The target is the ribonuclease P protein component from an unclassified Bacillota bacterium.

Target sequence: MKKYETIKEHKKFDYIIHKCPYKKSNSFIIYNKESDFNYPRFGIAVSKKLGNAVTRNRAKRVVRELIHNNKKLFKNNKDYIIIIKKGLLDLSYKELTDELIKTLR

Starting nanobody (VHH), numbered sequentially along the chain: QVQLVESGGGLVQAGGSLRLSCAASGSTVEGDEMGWYRQAPGKQRELVATIYPFGTIDYADSVKGRFTISRDNAKNTVYLQMNSLKPEDTAVYYCRHREPLSDDMGDYWGQGTQVTVSS

Folding the sequences together gives this model.
Amino acid sequence: MKKYETIKEHKKFDYIIHKCPYKKSNSFIIYNKESDFNYPRFGIAVSKKLGNAVTRNRAKRVVRELIHNNKKLFKNNKDYIIIIKKGLLDLSYKELTDELIKTLR
Amino acid sequence: QVQLVESGGGLVQAGGSLRLSCAASGSTVEGDEMGWYRQAPGKQRELVATIYPFGTIDYADSVKGRFTISRDNAKNTVYLQMNSLKPEDTAVYYCRHREPLSDDMGDYWGQGTQVTVSS
């Protein structure tokens, strides 16, 4: 995932999570918002309740890889905030891929 | 089970101040959405102030500059400092706790505390 594709501002996270529609599965909550960029952008968040810092950072790396390998599932002109749920920790990479595809349809 | 207990309400003259407290148990206030809402008789419940999970704070236009929301994570408590109170601020004030990053996306309300501002 490229730097220019990454949402880092806390105000944007809070705005999107509060104001925008979402789709939900056992492993993800995926918020989306219209944007003026001709490519998708991504923010990744995880609650401290998911686990310790090592667990949370590993979960974020898994999601970054999922996004990278499945970029075509995401639309241009969209900002996405992906919230990691505990269910992610119980699934294989293939199972997470299948769940992501189903969630975005 | 998440429980929210509001306190600090009462009767105050216009121009006065009150500090409301919302003590939370069964969940932490840090990293969650914590807010104050109010409902005057015959009106719909409206947002007064919110702290969002990543620290953004939002106020209703009618209270900007007069009210301040804050959070004490060590005490697991959220406050609403209300200054320059007006009769139109009279309402029952409710604490709200939302968990938008949680698996169940919890949404909890307190029982409310009455604030009455006399002219």
């Amino acid at each position: 995932m490229k730097k220019y594709e990454t949402i880092k501002e806390h105000k944007k996270f809070d705005y999107i999570i509060h104001k925008c529609p979402y789709k939900k599965s056992n492993s993800f909550i995926i918020y989306n918002k219209e944007s003026d960029f001709n490519y998708p952008r991504f923010g990744i968040a995880v609650s401290k309740k998911l686990g310790n810092a090592v667990t949370r950072n590993r979960a974020k790396r898994v999601v970054r890889e999922l996004i990278h390998n499945n970029k075509k599932l995401f639309k241009n002109n969209k900002d996405y905030i992906i919230i990691i749920k505990k269910g992610l920790l119980d699934l294989s990479y293939k199972e997470l891929t299948d769940e992501l595809i189903k969630t975005l349809r | 089970q998440v429980q929210l207990v509001e306190s600090g309400g009462g009767l105050v003259q216009a121009g006065g101040s009150l500090r409301l407290s919302c003590a939370a148990s069964g969940s932490t206030v840090e990293g969650d959405e914590m807010g104050w809402y109010r409902q005057a008789p015959g009106k719909q419940r409206e947002l007064v102030a919110t702290i969002y999970p990543f620290g953004t704070i939002d106020y209703a236009d009618s209270v900007k500059g007069r009210f301040t929301i804050s959070r004490d994570n060590a005490k697991n408590t959220v406050y609403l400092q209300m200054n320059s109170l007006k009769p139109e601020d009279t309402a029952v004030y409710y604490c709200r706790h939302r968990e938008p990053l949680s698996d169940d996306m919890g949404d909890y309300w307190g029982q409310g505390t009455q604030v009455t501002v006399s002219s």

Nothing here is measured in a lab: every structure and every effect comes from computer prediction.

Problem: Would the binder mutant Thr56Asn/Ser102Tyr/Met105Glu be predicted to outcompete the baseline, the best design so far?

Solution: No, plausibly it would lose badly. In the starting baseline, Thr56 in CDR2 hydrogen-bonds to target Asp14. In CDR3, Ser102 grazes target Ile29, and Met105 rests against target Tyr22, Lys24 and Ile29. The mutant has no reliable pose, so no single mutation can be blamed.

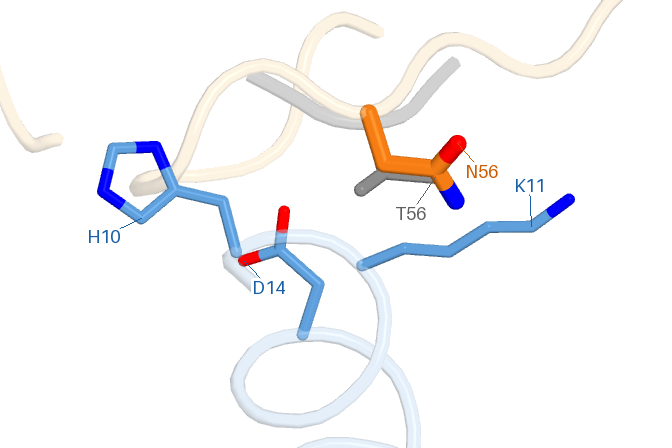
Thr56Asn is shown near target His10, Lys11 and Asp14, with the old side chain gray, the new one orange and target residues blue. The close-ups each come from a single predicted structure, whose polar contacts are dashed; some don't hold up in repeat predictions, and the text doesn't count them.

Problem: If you tried Glu30Ile, what outcome for binding would you anticipate?

Solution: A predicted decline. Glu30 in CDR1 forms a salt bridge with Lys48 on a target loop, whereas isoleucine hardly reaches that lysine. Losing the charge pairing is the likely cost.

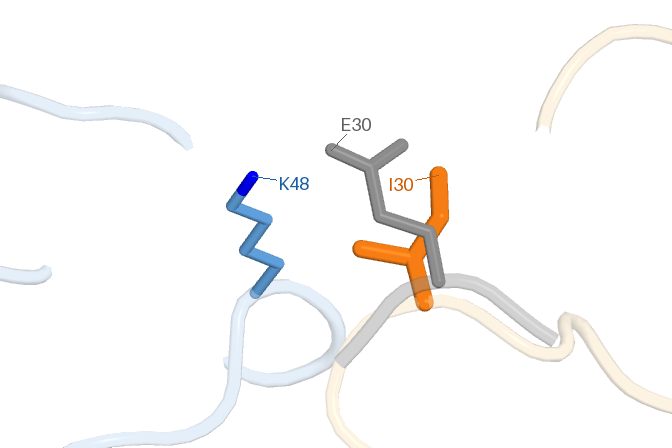
Glu30Ile is shown with target Lys48.

Problem: Should I expect Leu101Tyr/Ser102Arg/Asp103Tyr to leave binding intact, or change it?

Solution: Expect a change for the worse. In CDR3, Tyr101 lies against target Ile17, Ile29 and Ile83, Arg102 hydrogen-bonds to the target backbone, and Tyr103 gives up the aspartate's hydrogen bonds for packing. The pose shifts, and CDR1 loses its links to target Lys49 while rearranging around Lys48. The new contacts apparently do not repay those losses.

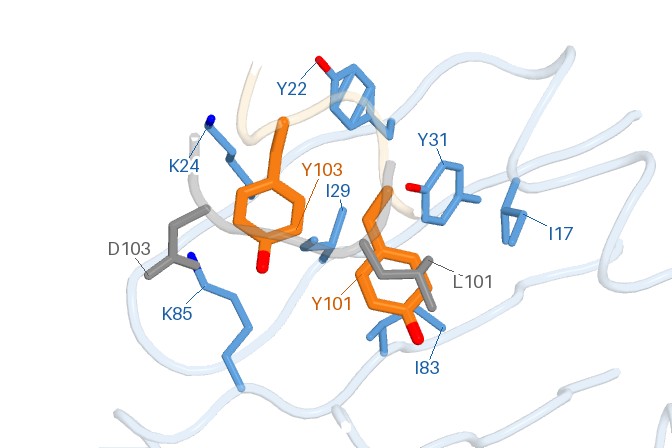
Leu101Tyr/Asp103Tyr is shown near target Ile17, Lys24, Ile29, Ile83 and Lys85, with the old binder laid onto the new pose.

Problem: Classify the predicted effect of Glu33Tyr/Leu101Phe/Asp103Glu on binding as increased, decreased or unchanged.

Solution: Increased, and this mutant becomes the baseline. Glu33 in CDR1 only grazes target His18, but Tyr33 packs against it and supplies a hydrogen bond, as binder Tyr52 loses its own. Leu101 touches target Ser47 and Ile83, while Phe101 spans Ile17, Ile29, Tyr31 and Ile83, a largely hydrophobic patch suited to a ring. Glu103 trades hydrogen bonds for a salt bridge with target Lys85. This comparison alone cannot divide the credit.

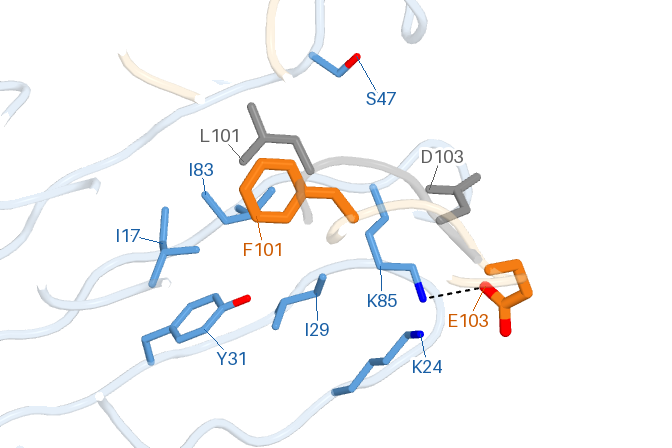
Leu101Phe/Asp103Glu is shown near target Ile17, Ile29, Tyr31, Ile83 and Lys85.

Problem: Would Tyr52Glu/Phe54Tyr/Phe101Tyr be expected to outcompete the baseline?

Solution: No, plausibly it would lose heavily, and no dependable pose emerges. In the baseline's CDR2, Tyr52 leans on target Asp14 and His18, and Phe54 nestles among target His10, Phe13, Ile17, Ala45 and Ile83. A carboxylate beside Asp14 could be repelled, and hydroxyls on either phenylalanine could be awkward to bury, but these causes cannot be separated.

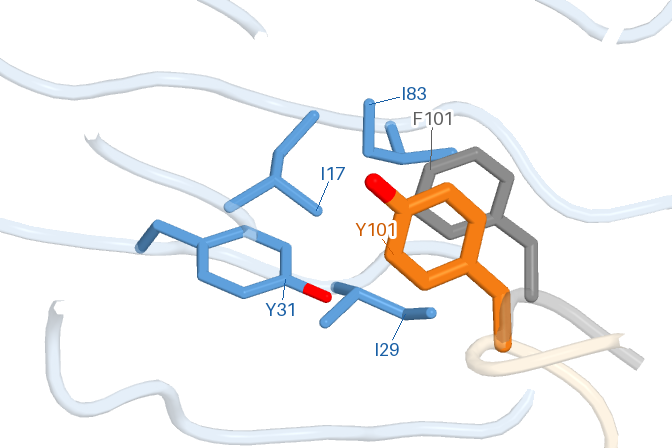
Phe101Tyr is shown near target Ile17, Ile29, Tyr31 and Ile83, with the mutant laid onto the earlier pose.

Problem: What would you anticipate for binding from Phe101Leu alone?

Solution: A steep predicted decline, with no trustworthy pose. Leucine probably covers less of the patch around target Ile17, Ile29, Tyr31 and Ile83. It is tolerated in the starting design, so context matters, but alongside binder Tyr33 and Glu103 the ring appears essential.

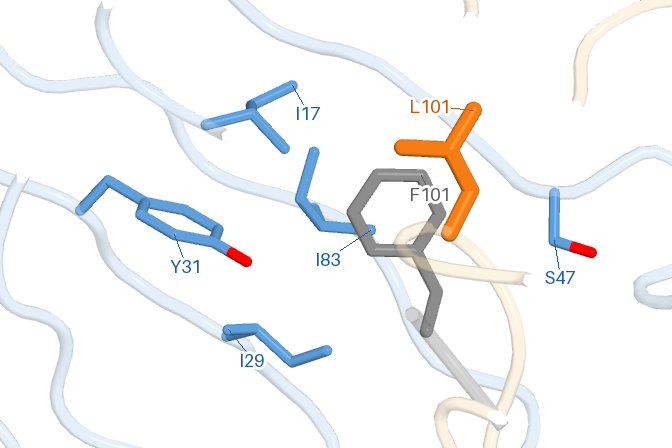
Phe101Leu is shown near target Ile17, Ile29, Tyr31 and Ile83.

Problem: Should I expect Gly55Asn to preserve binding, or alter it?

Solution: Expect it to stay essentially intact. This CDR2 residue hydrogen-bonds to target Asp14 through its backbone, which asparagine does equally well. With nothing gained, the baseline keeps glycine.

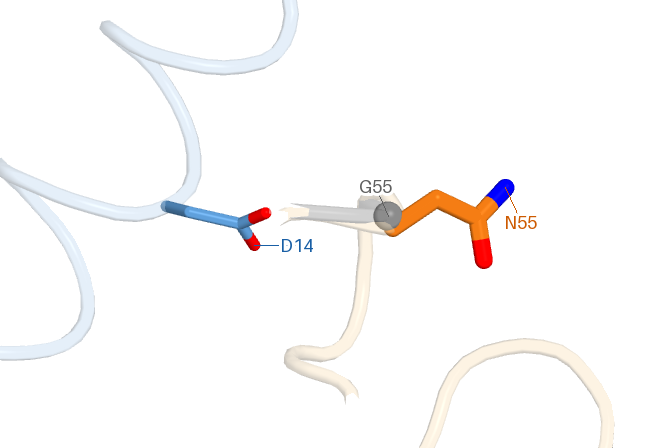
Gly55Asn is shown with target Asp14.

Problem: Is predicted binding increased, decreased or unchanged by Glu30Phe?

Solution: Decreased. The ring still rests against target Lys48 but cannot form a salt bridge, and binder Phe101 loses contact with target Tyr31. Packing seems a poor substitute for charge here.

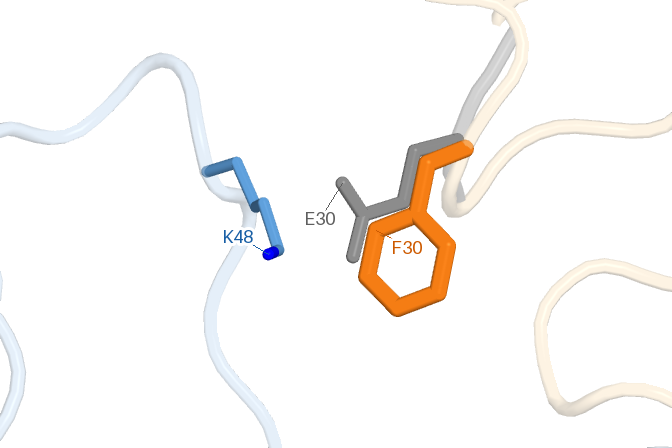
Glu30Phe is shown with target Lys48.

Problem: Would Glu30Leu be predicted to beat the baseline?

Solution: No, plausibly it would fall far behind. Leucine also touches target Lys48 without pairing with its charge. Binder Glu103 gains a salt bridge to target Lys24, but binder Phe54 leaves target Ile83. The contacts do not clearly explain why the drop exceeds phenylalanine's.

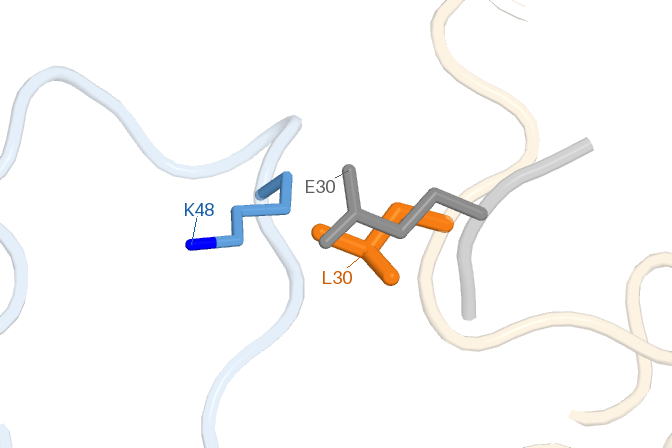
Glu30Leu is shown with target Lys48.

Problem: If you tried Glu103Asp, what would you anticipate for binding?

Solution: A predicted improvement, making this the new baseline. Both acids form a salt bridge with target Lys85, so the contacts do not explain the gain. The shorter aspartate may hold its charge in place with less flexibility. This restores the starting residue, so the earlier gain does not need Glu103.

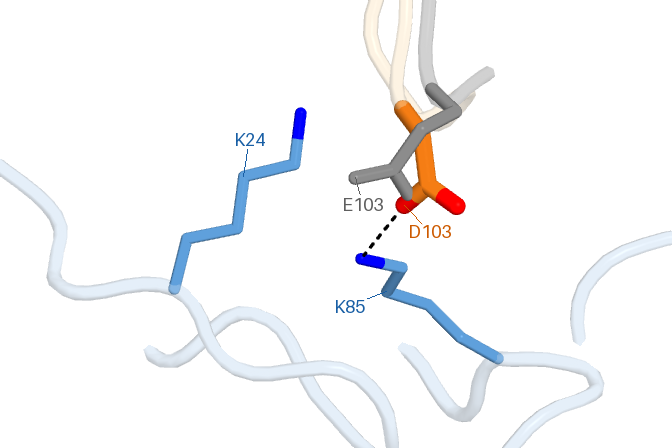
Glu103Asp is shown near target Lys24 and Lys85.

Problem: Should I expect Thr56Lys to leave binding intact, or change it?

Solution: Expect a change, much for the worse, with no reliable pose. Threonine packs against target Asp14 and hydrogen-bonds to it through both backbone and hydroxyl. Lysine offers an opposite charge, but its long chain probably cannot reproduce that close fit.

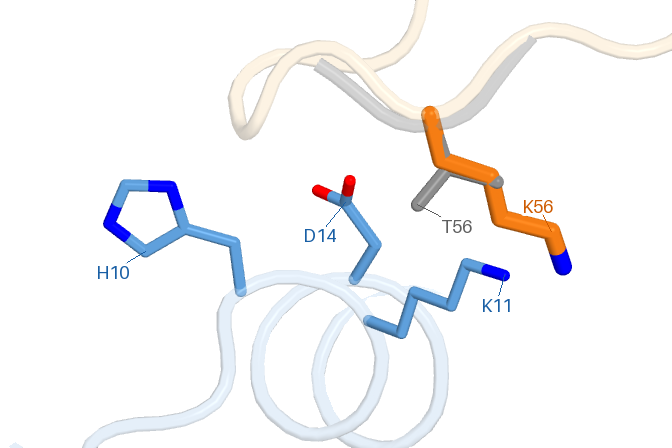
Thr56Lys is shown near target His10, Lys11 and Asp14, with the mutant laid onto the earlier pose.

Problem: Classify the predicted effect of Asp32Gly/Tyr52Leu/Ser102Gly on binding.

Solution: Sharply decreased. Position 32 in CDR1 has no lasting contact before or after. Leu52 keeps target Asp14 but misses His18, and Gly102 loses the backbone hydrogen bond that Ser102 makes to target Lys24. Binder Tyr33 also loses its hydrogen bond to target His18, and Phe54 and Phe101 each lose a contact. The glycines may loosen the loops, though no mutation is isolated.

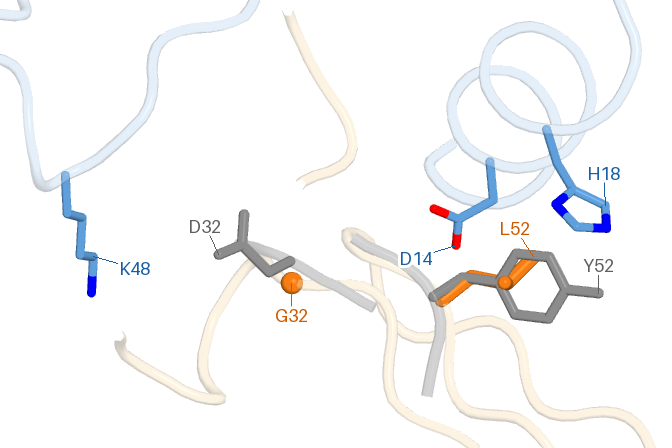
Tyr52Leu/Asp32Gly is shown near target Asp14, His18 and Lys48.

Problem: Would Thr28Val/Tyr52Asp/Phe101Leu be expected to outcompete the baseline?

Solution: No, plausibly it would lose by a wide margin, with no credible pose. Thr28 in CDR1 has no stable contact to lose. Asp52 would put an acid near target Asp14, and Leu101 repeats a mutation that is damaging alone in an earlier baseline and might suffice here.

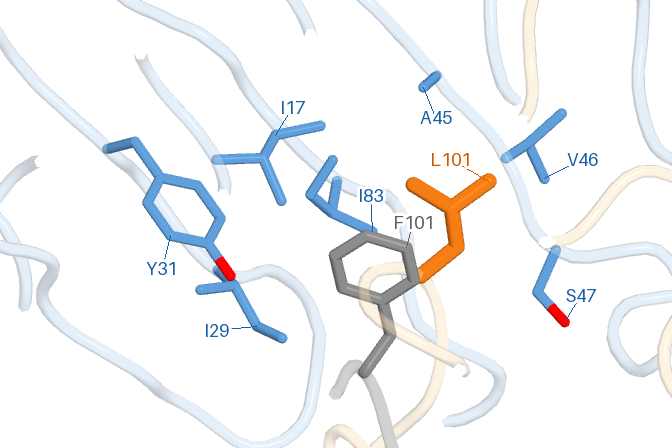
Phe101Leu is shown near target Ile17, Ile29, Tyr31, Ala45 and Ile83.

Problem: What outcome for binding would you anticipate from Gly31Tyr/Tyr33Met/Phe101Arg?

Solution: A large predicted decline, and the pose becomes uncertain. Gly31 in CDR1 makes no regular contact, Met33 lacks the hydroxyl for bonding to target His18, and Arg101 would bring charge to a hydrophobic patch on a lysine-rich target. Any of the three could contribute.

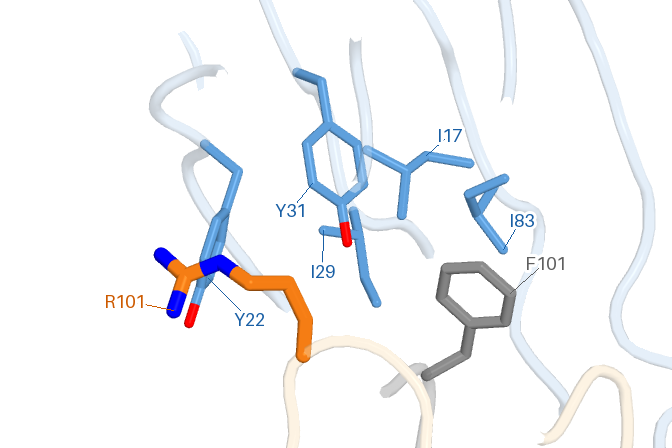
Phe101Arg is shown near target Ile17, Tyr22, Ile29, Tyr31 and Ile83, with the mutant laid onto the earlier pose.

Problem: Should I expect Thr28Ser to preserve binding, or alter it?

Solution: Expect it to remain about the same. Neither residue engages the target consistently, so removing a methyl group probably matters little. The baseline keeps threonine.

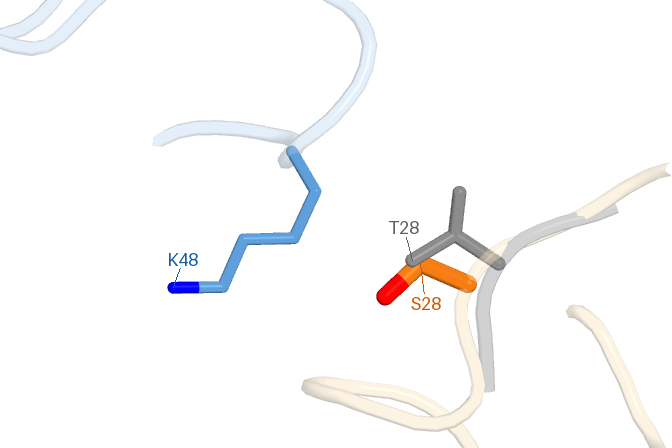
Thr28Ser is shown with target Lys48.

Problem: Is predicted binding increased, decreased or unchanged by Ser102Asn?

Solution: Greatly decreased. The backbone hydrogen bond to target Lys24 fades to a glancing contact, binder Phe54 loses target Ile83, and binder Phe101 loses target Tyr31. Since glycine also lacks this bond in an earlier triple mutant, serine may support the local shape of CDR3.

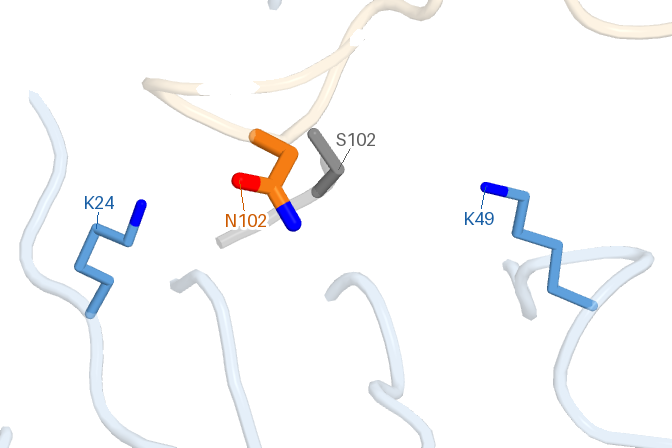
Ser102Asn is shown near target Lys24 and Lys49.

Problem: Would Asp32Gln be predicted to beat the baseline?

Solution: No, plausibly it would lose badly. Neither residue holds a steady contact, so the effect looks indirect. Binder Asp103 switches from target Lys85 to Lys24, and Phe54 and Phe101 again each lose a contact. Asp32 may shape CDR1 or provide general attraction to the basic target.

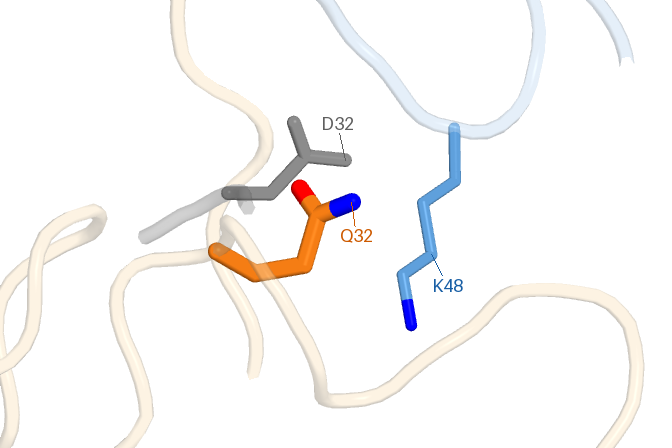
Asp32Gln is shown with target Lys48.

Problem: If you tried Phe101Val, what would you anticipate for binding?

Solution: A severe predicted decline. Valine touches only target Tyr22, abandoning the whole patch under the ring, and binder Phe54 loses target Ile83. Being hydrophobic is apparently not enough without the size and shape to fill this site.

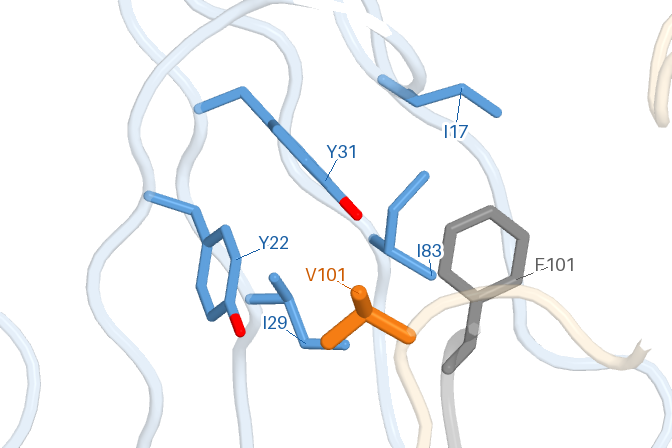
Phe101Val is shown near target Ile17, Tyr22, Ile29, Tyr31 and Ile83.

Problem: Should I expect Asp103Ala to leave binding intact, or change it?

Solution: Expect a large change for the worse. Alanine loses the salt bridge to target Lys85 and merely brushes Lys24. Binder Phe54 and Phe101 also slip from target Ile83 and Tyr31 respectively, suggesting that the charge pair helps seat both rings.

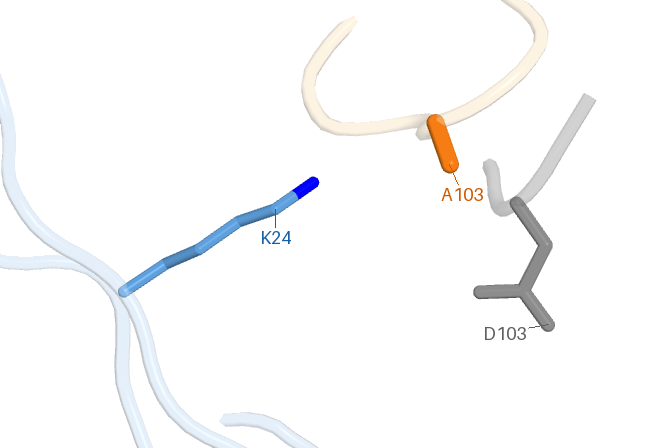
Asp103Ala is shown with target Lys24, with the old binder laid onto the new pose.

The best design overall is the start plus Glu33Tyr/Leu101Phe. It is predicted to bind better than the start, with a confidently modelled interface.

Final sequence: QVQLVESGGGLVQAGGSLRLSCAASGSTVEGDYMGWYRQAPGKQRELVATIYPFGTIDYADSVKGRFTISRDNAKNTVYLQMNSLKPEDTAVYYCRHREPFSDDMGDYWGQGTQVTVSS

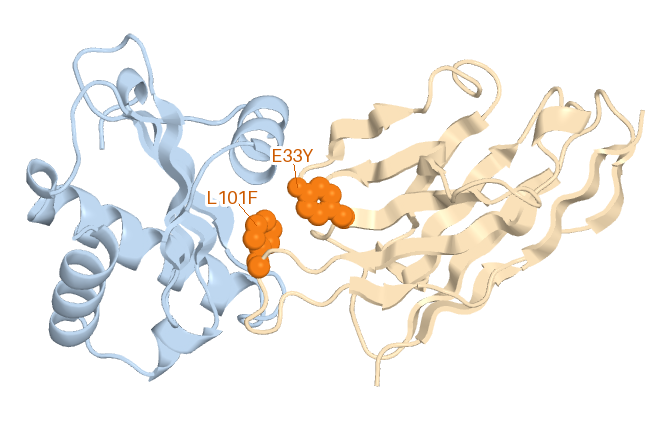
The final complex is shown with the target pale blue, the binder pale orange and the side chains that differ from the start as orange spheres.

The predictions favor a binder with an aromatic center and acidic edges. Binder Phe54 and Phe101 cover the hydrophobic surface between the target's helix and strands, sharing target Ile17 and Ile83. Position 101 has the firmer evidence, with phenylalanine preferred to leucine or valine. Along the target helix, the favored design has a short hydroxyl side chain at binder position 56 for Asp14, and tyrosines at 33 and 52 for His18, though those tyrosines are never varied alone.

At the edges, the predictions favor binder Asp103 for target Lys85, and Ser102 with its backbone bond to target Lys24. Binder Glu99 pairs with target Lys49 but is untested. Glutamate is preferred at binder position 30, even though the final model shows it only packing against target Lys48. Conservative mutations at binder positions 28 and 55 look neutral. The changes to avoid are shrinking Phe101, putting lysine at 56, replacing Ser102 with asparagine, and removing the binder's acids at 30, 32 or 103, including where no direct contact is visible.